User: The target is an AMIN-like domain-containing protein from Nocardiaceae: MRIGSPPPKAPPSLVVPGTETNAPLPIAEVTAVAIEHLDDRSRVTYHLSGTGTVTWKVEYVSEAIRGGDNHVVDVNGSSILQIDIMGATALQQFPPIETSGGTISSVETALVSGEIVQSFVGTAAGRPEFQATGMESPGQIVVDVFYAPA
The starting design is a 64-residue minibinder: GKIDEKEVDRELREFYAAYRRKGNKDPKQAIKMFTKRFAYHNNVKEEDVYKALKKVKLGRELMR

Co-folded model of the target and the binder:
């Protein structure tokens, strides 16, 4: 290993030309949140930029409690999906999304800490089936919320 | 909660593959990142994740 320091730190203003240095840990950025209403599902997509590796968890919760300050988020929906995305930041605020005509009624997304983005998805029905998928090139986290079977 | 070593093994392999696909190749960085994220998502202590990593083959290889 030719690089001396493992932790990333702000680089010095001058570096010896041609010398490789430790790069800071790459971190992704959530750049947009989009909703689509499809025939058999509604879909929320978290668009990601950067070379950082993200991890996420999606689960139903009984109450939307924003991490960090623990305030209760008023999420419009019959049930609430919580999506925690770690390894990502957000450089902008995301307005609450209110929508109708699908399985998703609302989406509220915010930065909780320097590398955790948390989103709450309000569903139109009580605890519908969902699926979460990660994609690359471009980076995306896709959460599908399905209509109940016929 | 208690940590399932089979889950750690599977998730570490998936995480490291994704880490490598992004062009990264620092095993100690990967272990540090995975430990923190697994602990967060599963509401367990980082120390316990680290102990579980020593019990799975890829974890031992990356920590060497």
């Amino acid at each position: 290993m030719r690089i001396g320091s493992p932790p990333p730190k702000a680089p010095p203003s001058l570096v010896v030309p041609g010398t490789e240095t430790n790069a800071p840990l790459p971190i992704a950025e959530v750049t947009a949140v989009a909703i689509e209403h499809l025939d058999d599902r509604s879909r929320v997509t978290y668009h990601l930029s950067g070379t950082g590796t993200v991890t996420w968890k999606v689960e139903y919760v009984s109450e939307a409690i924003r991490g960090g300050d623990n305030h209760v988020v008023d999420v419009n929906g019959s049930s609430i999906l919580q999506i925690d995305i770690m390894g990502a930041t957000a450089l902008q605020q995301f307005p609450p999304i209110e929508t109708s005509g699908g399985t998703i009624s609302s989406v509220e997304t915010a930065l909780v800490s320097g590398e955790i983005v948390q989103s709450f998805v309000g569903t139109a029905a009580g605890r519908p089936e969902f699926q979460a998928t990660g994609m690359e090139s471009p980076g995306q986290i896709v959460v599908d919320v399905f209509y109940a079977p016929a | 909660g208690k940590i399932d070593e089979k889950e750690v093994d599977r998730e570490l392999r998936e995480f490291y593959a994704a880490y490598r696909r992004k062009g990264n190749k620092d095993p100690k960085q990967a272990i540090k990142m995975f430990t923190k994220r697994f602990a967060y998502h599963n509401n367990v202590k980082e120390e316990d994740v680290y102990k579980a990593l020593k019990k799975v083959k890829l974890g031992r290889e990356l920590m060497r």
How does it sit?

Expert: On two helices. In the first, F15 rests on target T53 and T55, while R21 and K22 reach target E136 and T51. The second lays R37, Y40 and H41 across the surface around target T55 and M86. All structures and binding effects here are computed, not measured.

User: Binder R21 forms a salt bridge with target E136. Is R to K at position 21 worth keeping?

Expert: No, predicted binding declines, and the candidate has no reliable pose. Lysine keeps the charge, so arginine's reach or forked tip may matter.

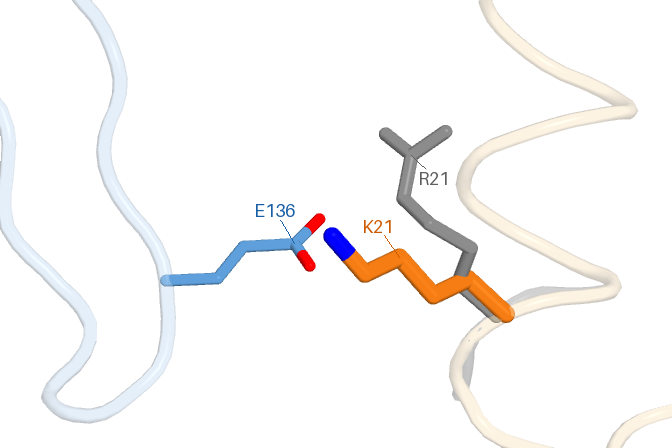
R to K at position 21 near target E136, overlaid on the parent's pose, with old side chains gray, new ones orange and the target blue. Each close-up shows one of several predicted models, with close polar atoms joined by dashes; the discussion ignores those that don't recur across predictions.

User: Binder Y19 grazes target T53. Does Y to Q at position 19 make a weaker or stronger partner?

Expert: Weaker, the prediction suggests, with uncertain placement. Losing so faint a contact hardly explains that.

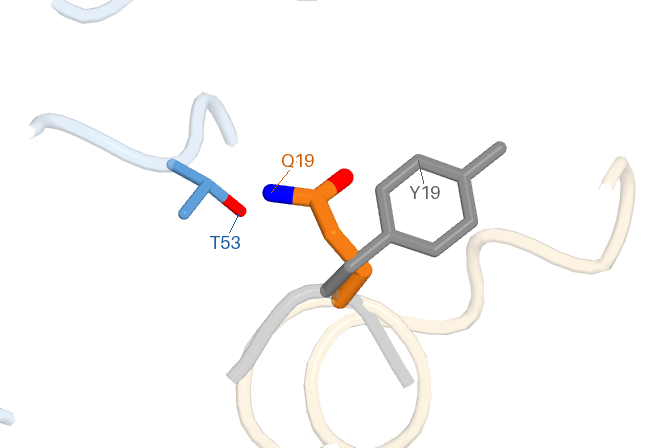
Y to Q at position 19 near target T53, on the parent's pose.

User: Binder K22 lies against target T51. Does K to S at position 22 damage binding?

Expert: It does; modelled binding suffers and no clear pose emerges. Serine may be too short to cover that loop residue.

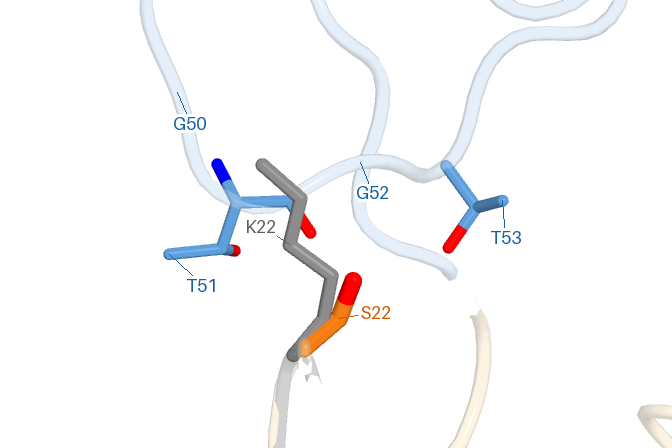
K to S at position 22 near target G50 to T53, on the parent's pose.

User: Binder A18 brushes target T53 and E136. Would A to H at position 18 bind better or worse than the parent?

Expert: Far worse, as computed. There is no dependable pose to inspect, but a ring may crowd a gap that accommodates a methyl group.

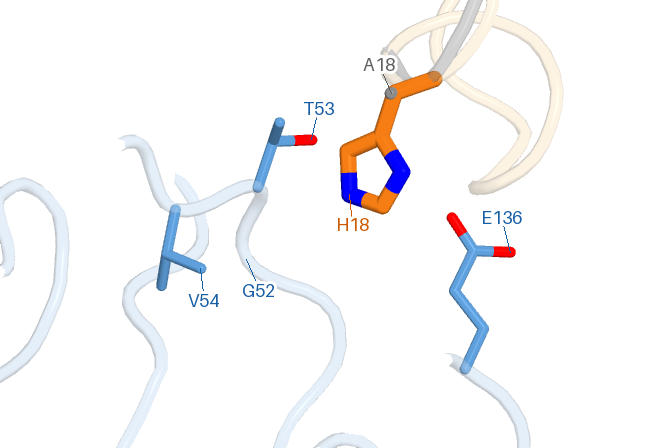
A to H at position 18 near target T53 and E136, on the parent's pose.

User: Is R to N at position 21, the partner of target E136, worth adopting?

Expert: No, predicted binding falls sharply and the placement is unresolved. Short, neutral asparagine cannot form a salt bridge, which may be why it fares worse than lysine.

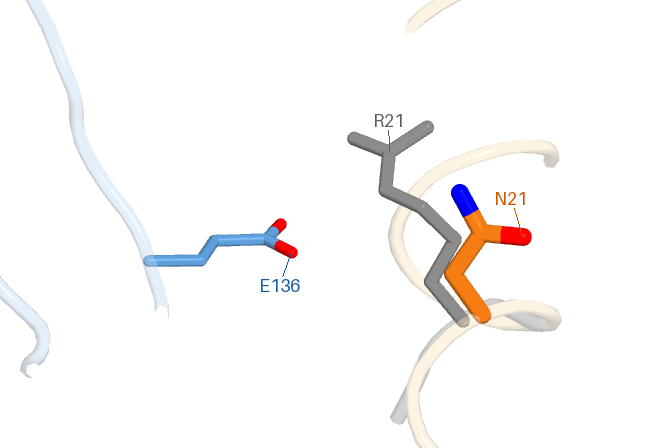
R to N at position 21 near target E136, on the parent's pose.

User: Is the candidate with K to L at position 22, against target T51, weaker or stronger?

Expert: Much weaker, it appears from the prediction, with no settled pose. A branched hydrocarbon probably suits this loop's hydroxyls and backbone groups poorly.

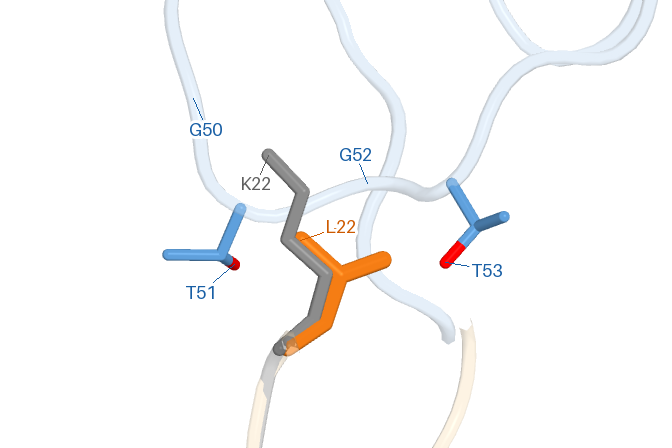
K to L at position 22 near target G50 to T53, on the parent's pose.

User: Binder R37 hydrogen-bonds to the backbone of target T53 and contacts T55 and M86. Does R to H at position 37 harm binding?

Expert: It doesn't; predicted binding improves, making this the parent. The binder shifts, and H37 nestles against target V54, T55 and M86, hydrogen-bonding to T55. Binder Y40 also gains a hydrogen bond to target D84. A compact polar ring plausibly seats the helix better.

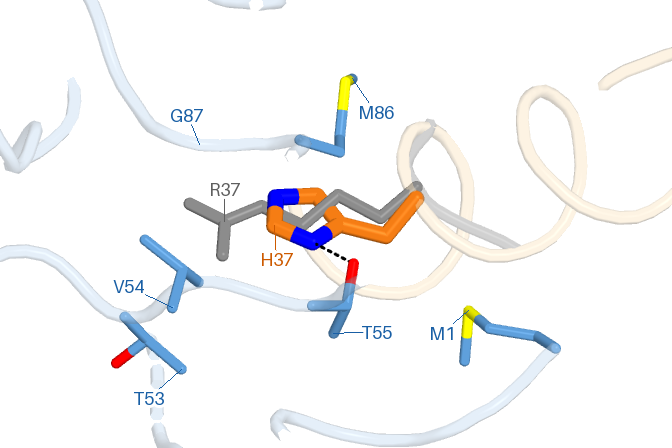
R to H at position 37 near target T53, V54, T55 and M86, with the old binder on the new pose.

User: Binder H41 contacts target T55, W56, K57, D84 and M86, with a hydrogen bond to T55 and a backbone one to K57. Would H to F at position 41 bind better or worse?

Expert: Better than the parent in the model, so it carries forward. F41 loses both hydrogen bonds but keeps those neighbors and adds target M1. As the pose adjusts, binder K22 bonds to the backbone of target G50. Nonpolar coverage seems to outweigh the lost bonds here.

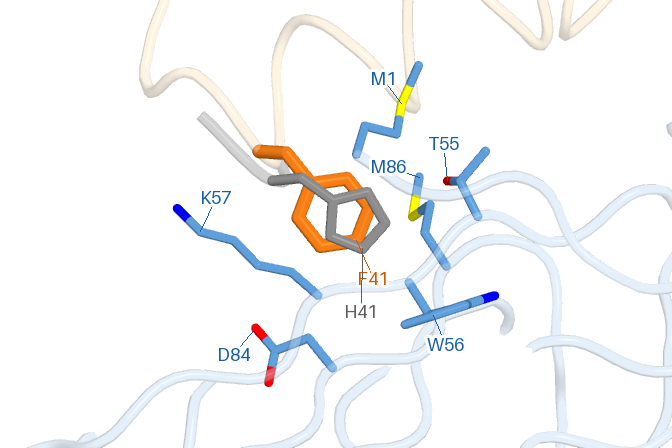
H to F at position 41 amid target M1, T55, W56, K57, D84 and M86.

User: Binder K22 now touches target T51 and bonds to G50, while binder N24 bonds to the T51 backbone. Are K to N at position 22 and N to H at position 24 worth keeping together?

Expert: Yes, computed binding improves, and both join the parent. In a shifted pose, N22 stays against target T51 and hydrogen-bonds to T53. H24 retains the backbone bond, adds another to T51 and leans on target P26. Polar partners probably suit these threonines, though the credit cannot be divided.

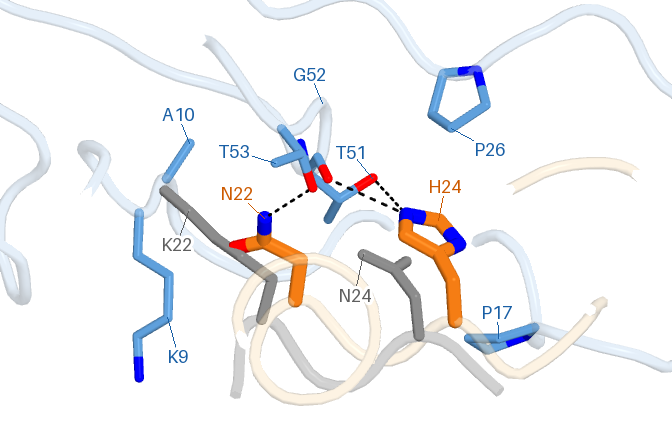
K to N at position 22 and N to H at position 24 near target P26, T51 and T53.

User: Binder Q29 rests on target L25 and P26, and F41 covers the patch around target W56. Do Q to M at position 29 and F to W at position 41 make a weaker or stronger partner?

Expert: Weaker, by prediction. M29 only skims target P26. W41 hydrogen-bonds to target T55 but loses M1, and the shifted binder's Y40 leaves target D84. The larger ring may displace its neighbor, but either replacement could be responsible.

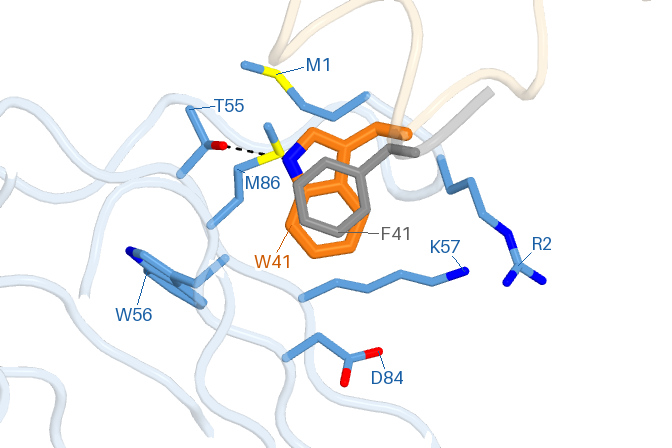
F to W at position 41 amid target M1, T55, W56 and D84.

User: Binder N22 contacts target T51 and bonds to T53. Does N to A at position 22 damage binding?

Expert: It does; predicted binding suffers badly. The binder moves, A22 merely grazes target V15, V16, G52 and T53, and binder H24 loses a hydrogen bond to target T51. This suggests the amide helps hold both binder residues against the loop.

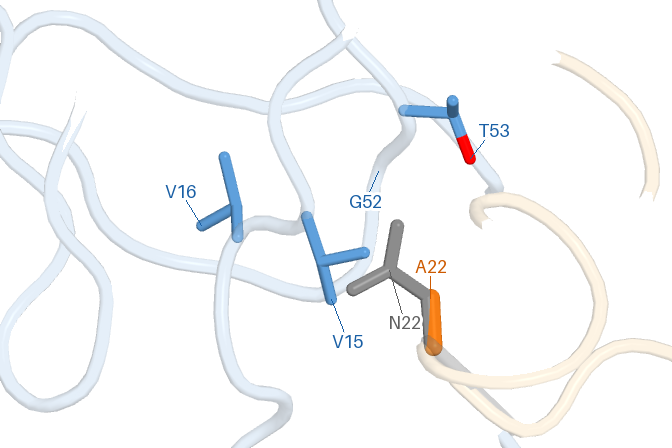
N to A at position 22 near target V15, V16, G52 and T53, with the old binder on the new pose.

User: Binder E14 lightly touches target I3, and F41 spans target M1, T55 to K57, D84 and M86. Would E to R at position 14 with F to L at position 41 bind better or worse?

Expert: Far worse than the parent, computationally. The pose changes and R14 finds no lasting contact. L41 makes a backbone hydrogen bond to target K57 but loses M1 and D84, while binder Y40 loses its D84 bond. Leucine may cover too little, although the charge reversal could contribute.

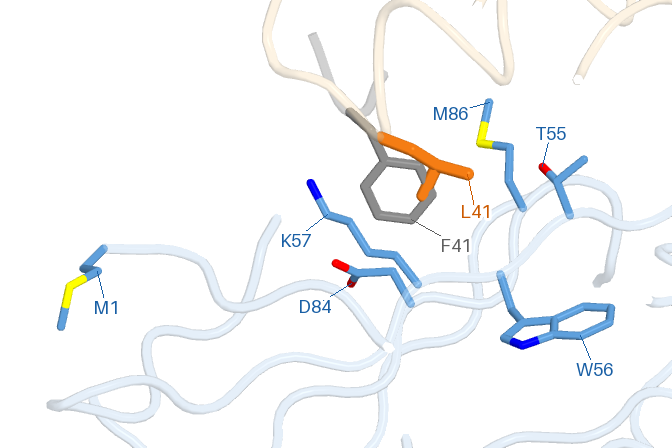
F to L at position 41 amid target T55, W56, K57 and M86.

User: Binder R21 still pairs with target E136. Is R to Y at position 21 worth adopting?

Expert: No, expected binding drops steeply, without a trustworthy pose. Tyrosine has bulk but no positive charge to offer the glutamate, a likely reason.

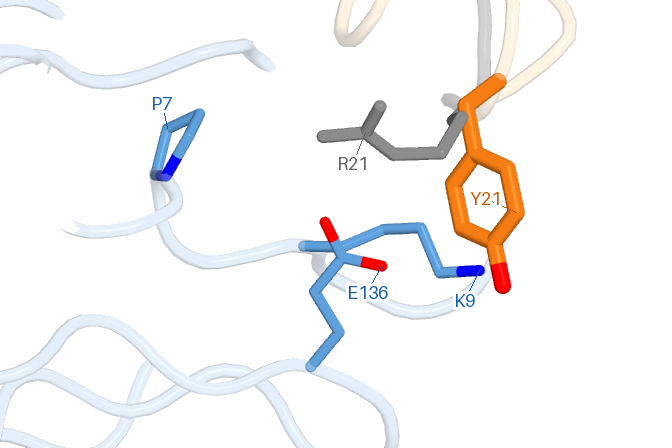
R to Y at position 21 near target P7, K9 and E136, on the parent's pose.

User: Binder M33 lies on target L25 and P26, and H37 on target V54, T55 and M86. Is the candidate with M to A at position 33 and H to S at position 37 weaker or stronger?

Expert: Much weaker, the model suggests. A33 keeps only target L25, and S37 only target T55, hydrogen bond included. The binder shifts and its H24 loses a bond to target T51. Shrinking both side chains probably sacrifices too much packing, in unknown shares.

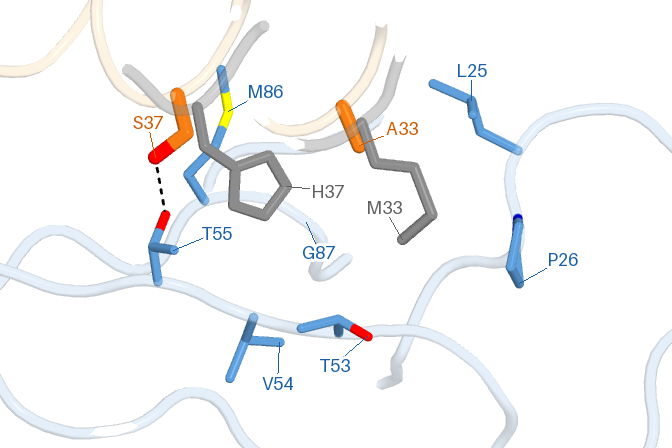
M to A at position 33 and H to S at position 37 near target L25, P26, T55 and M86.

User: Does H to N at position 37 alone, where the ring packs and bonds to target T55, harm binding?

Expert: It does; predicted binding suffers severely and no convincing pose remains. Asparagine can hydrogen-bond too, so histidine's flat ring probably matters.

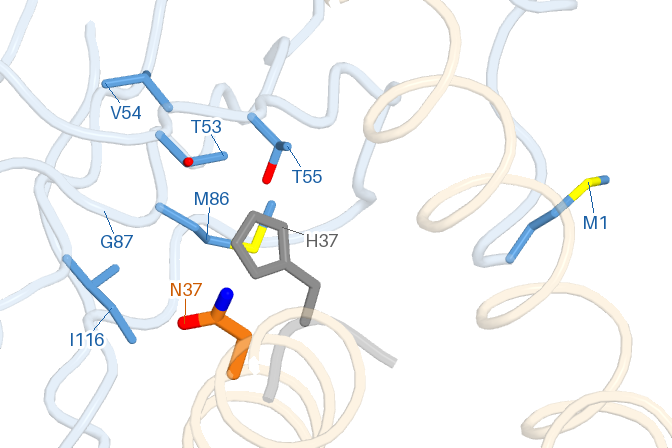
H to N at position 37 near target V54, T55 and M86, on the parent's pose.

User: With binder M33 on target L25 and P26, and F41 around target W56, would M to Q at position 33 plus F to Y at position 41 bind better or worse?

Expert: Far worse than the parent, as modelled. Q33 hydrogen-bonds to target T55 and the T53 backbone. Y41 abandons the W56 patch, bonding to target D84 and touching I116. Binder Q29 loses target P26, and binder H24 a bond to target T51. Either new polar group might favor this displaced pose.

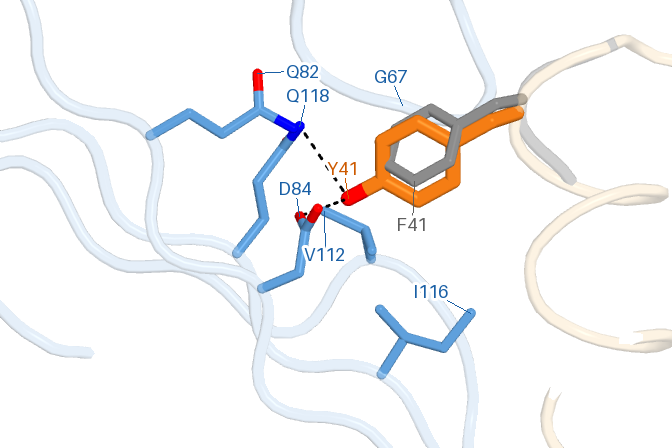
F to Y at position 41 near target D84 and I116, with the old binder on the new pose.

User: Which design is best overall?

Expert: The one carrying N22, H24, H37 and F41, predicted to bind far better than the start, with a confidently modelled interface: GKIDEKEVDRELREFYAAYRRNGHKDPKQAIKMFTKHFAYFNNVKEEDVYKALKKVKLGRELMR

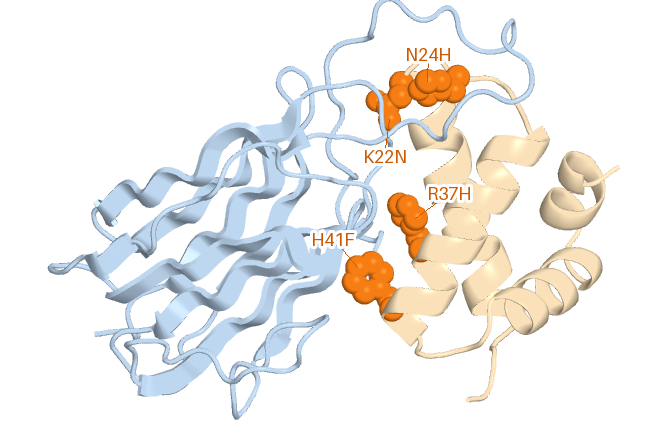
The final complex, target pale blue and binder pale orange, with side chains differing from the start as orange spheres.

User: What does this target want from a binder?

Expert: The predictions favor rings over its strands: histidine at 37 to pack and bond with target T55, phenylalanine at 41 over target W56 and M86, and Y40 bonded to target D84. Along the loops they favor polar N22 and H24 for target T51 and T53, and arginine at 21 for target E136. Binder F15, Q29 and M33 add packing, and K36 pairs with target E115, though none of these four is varied alone.

They disfavor histidine at 18, glutamine at 19, lysine or neutral residues at 21, tiny or greasy ones at 22, and asparagine at 37. Tryptophan, leucine and tyrosine at 41 also look unfavorable, but only alongside other replacements. Extra hydrogen bonds appear to help little when the surrounding packing is lost.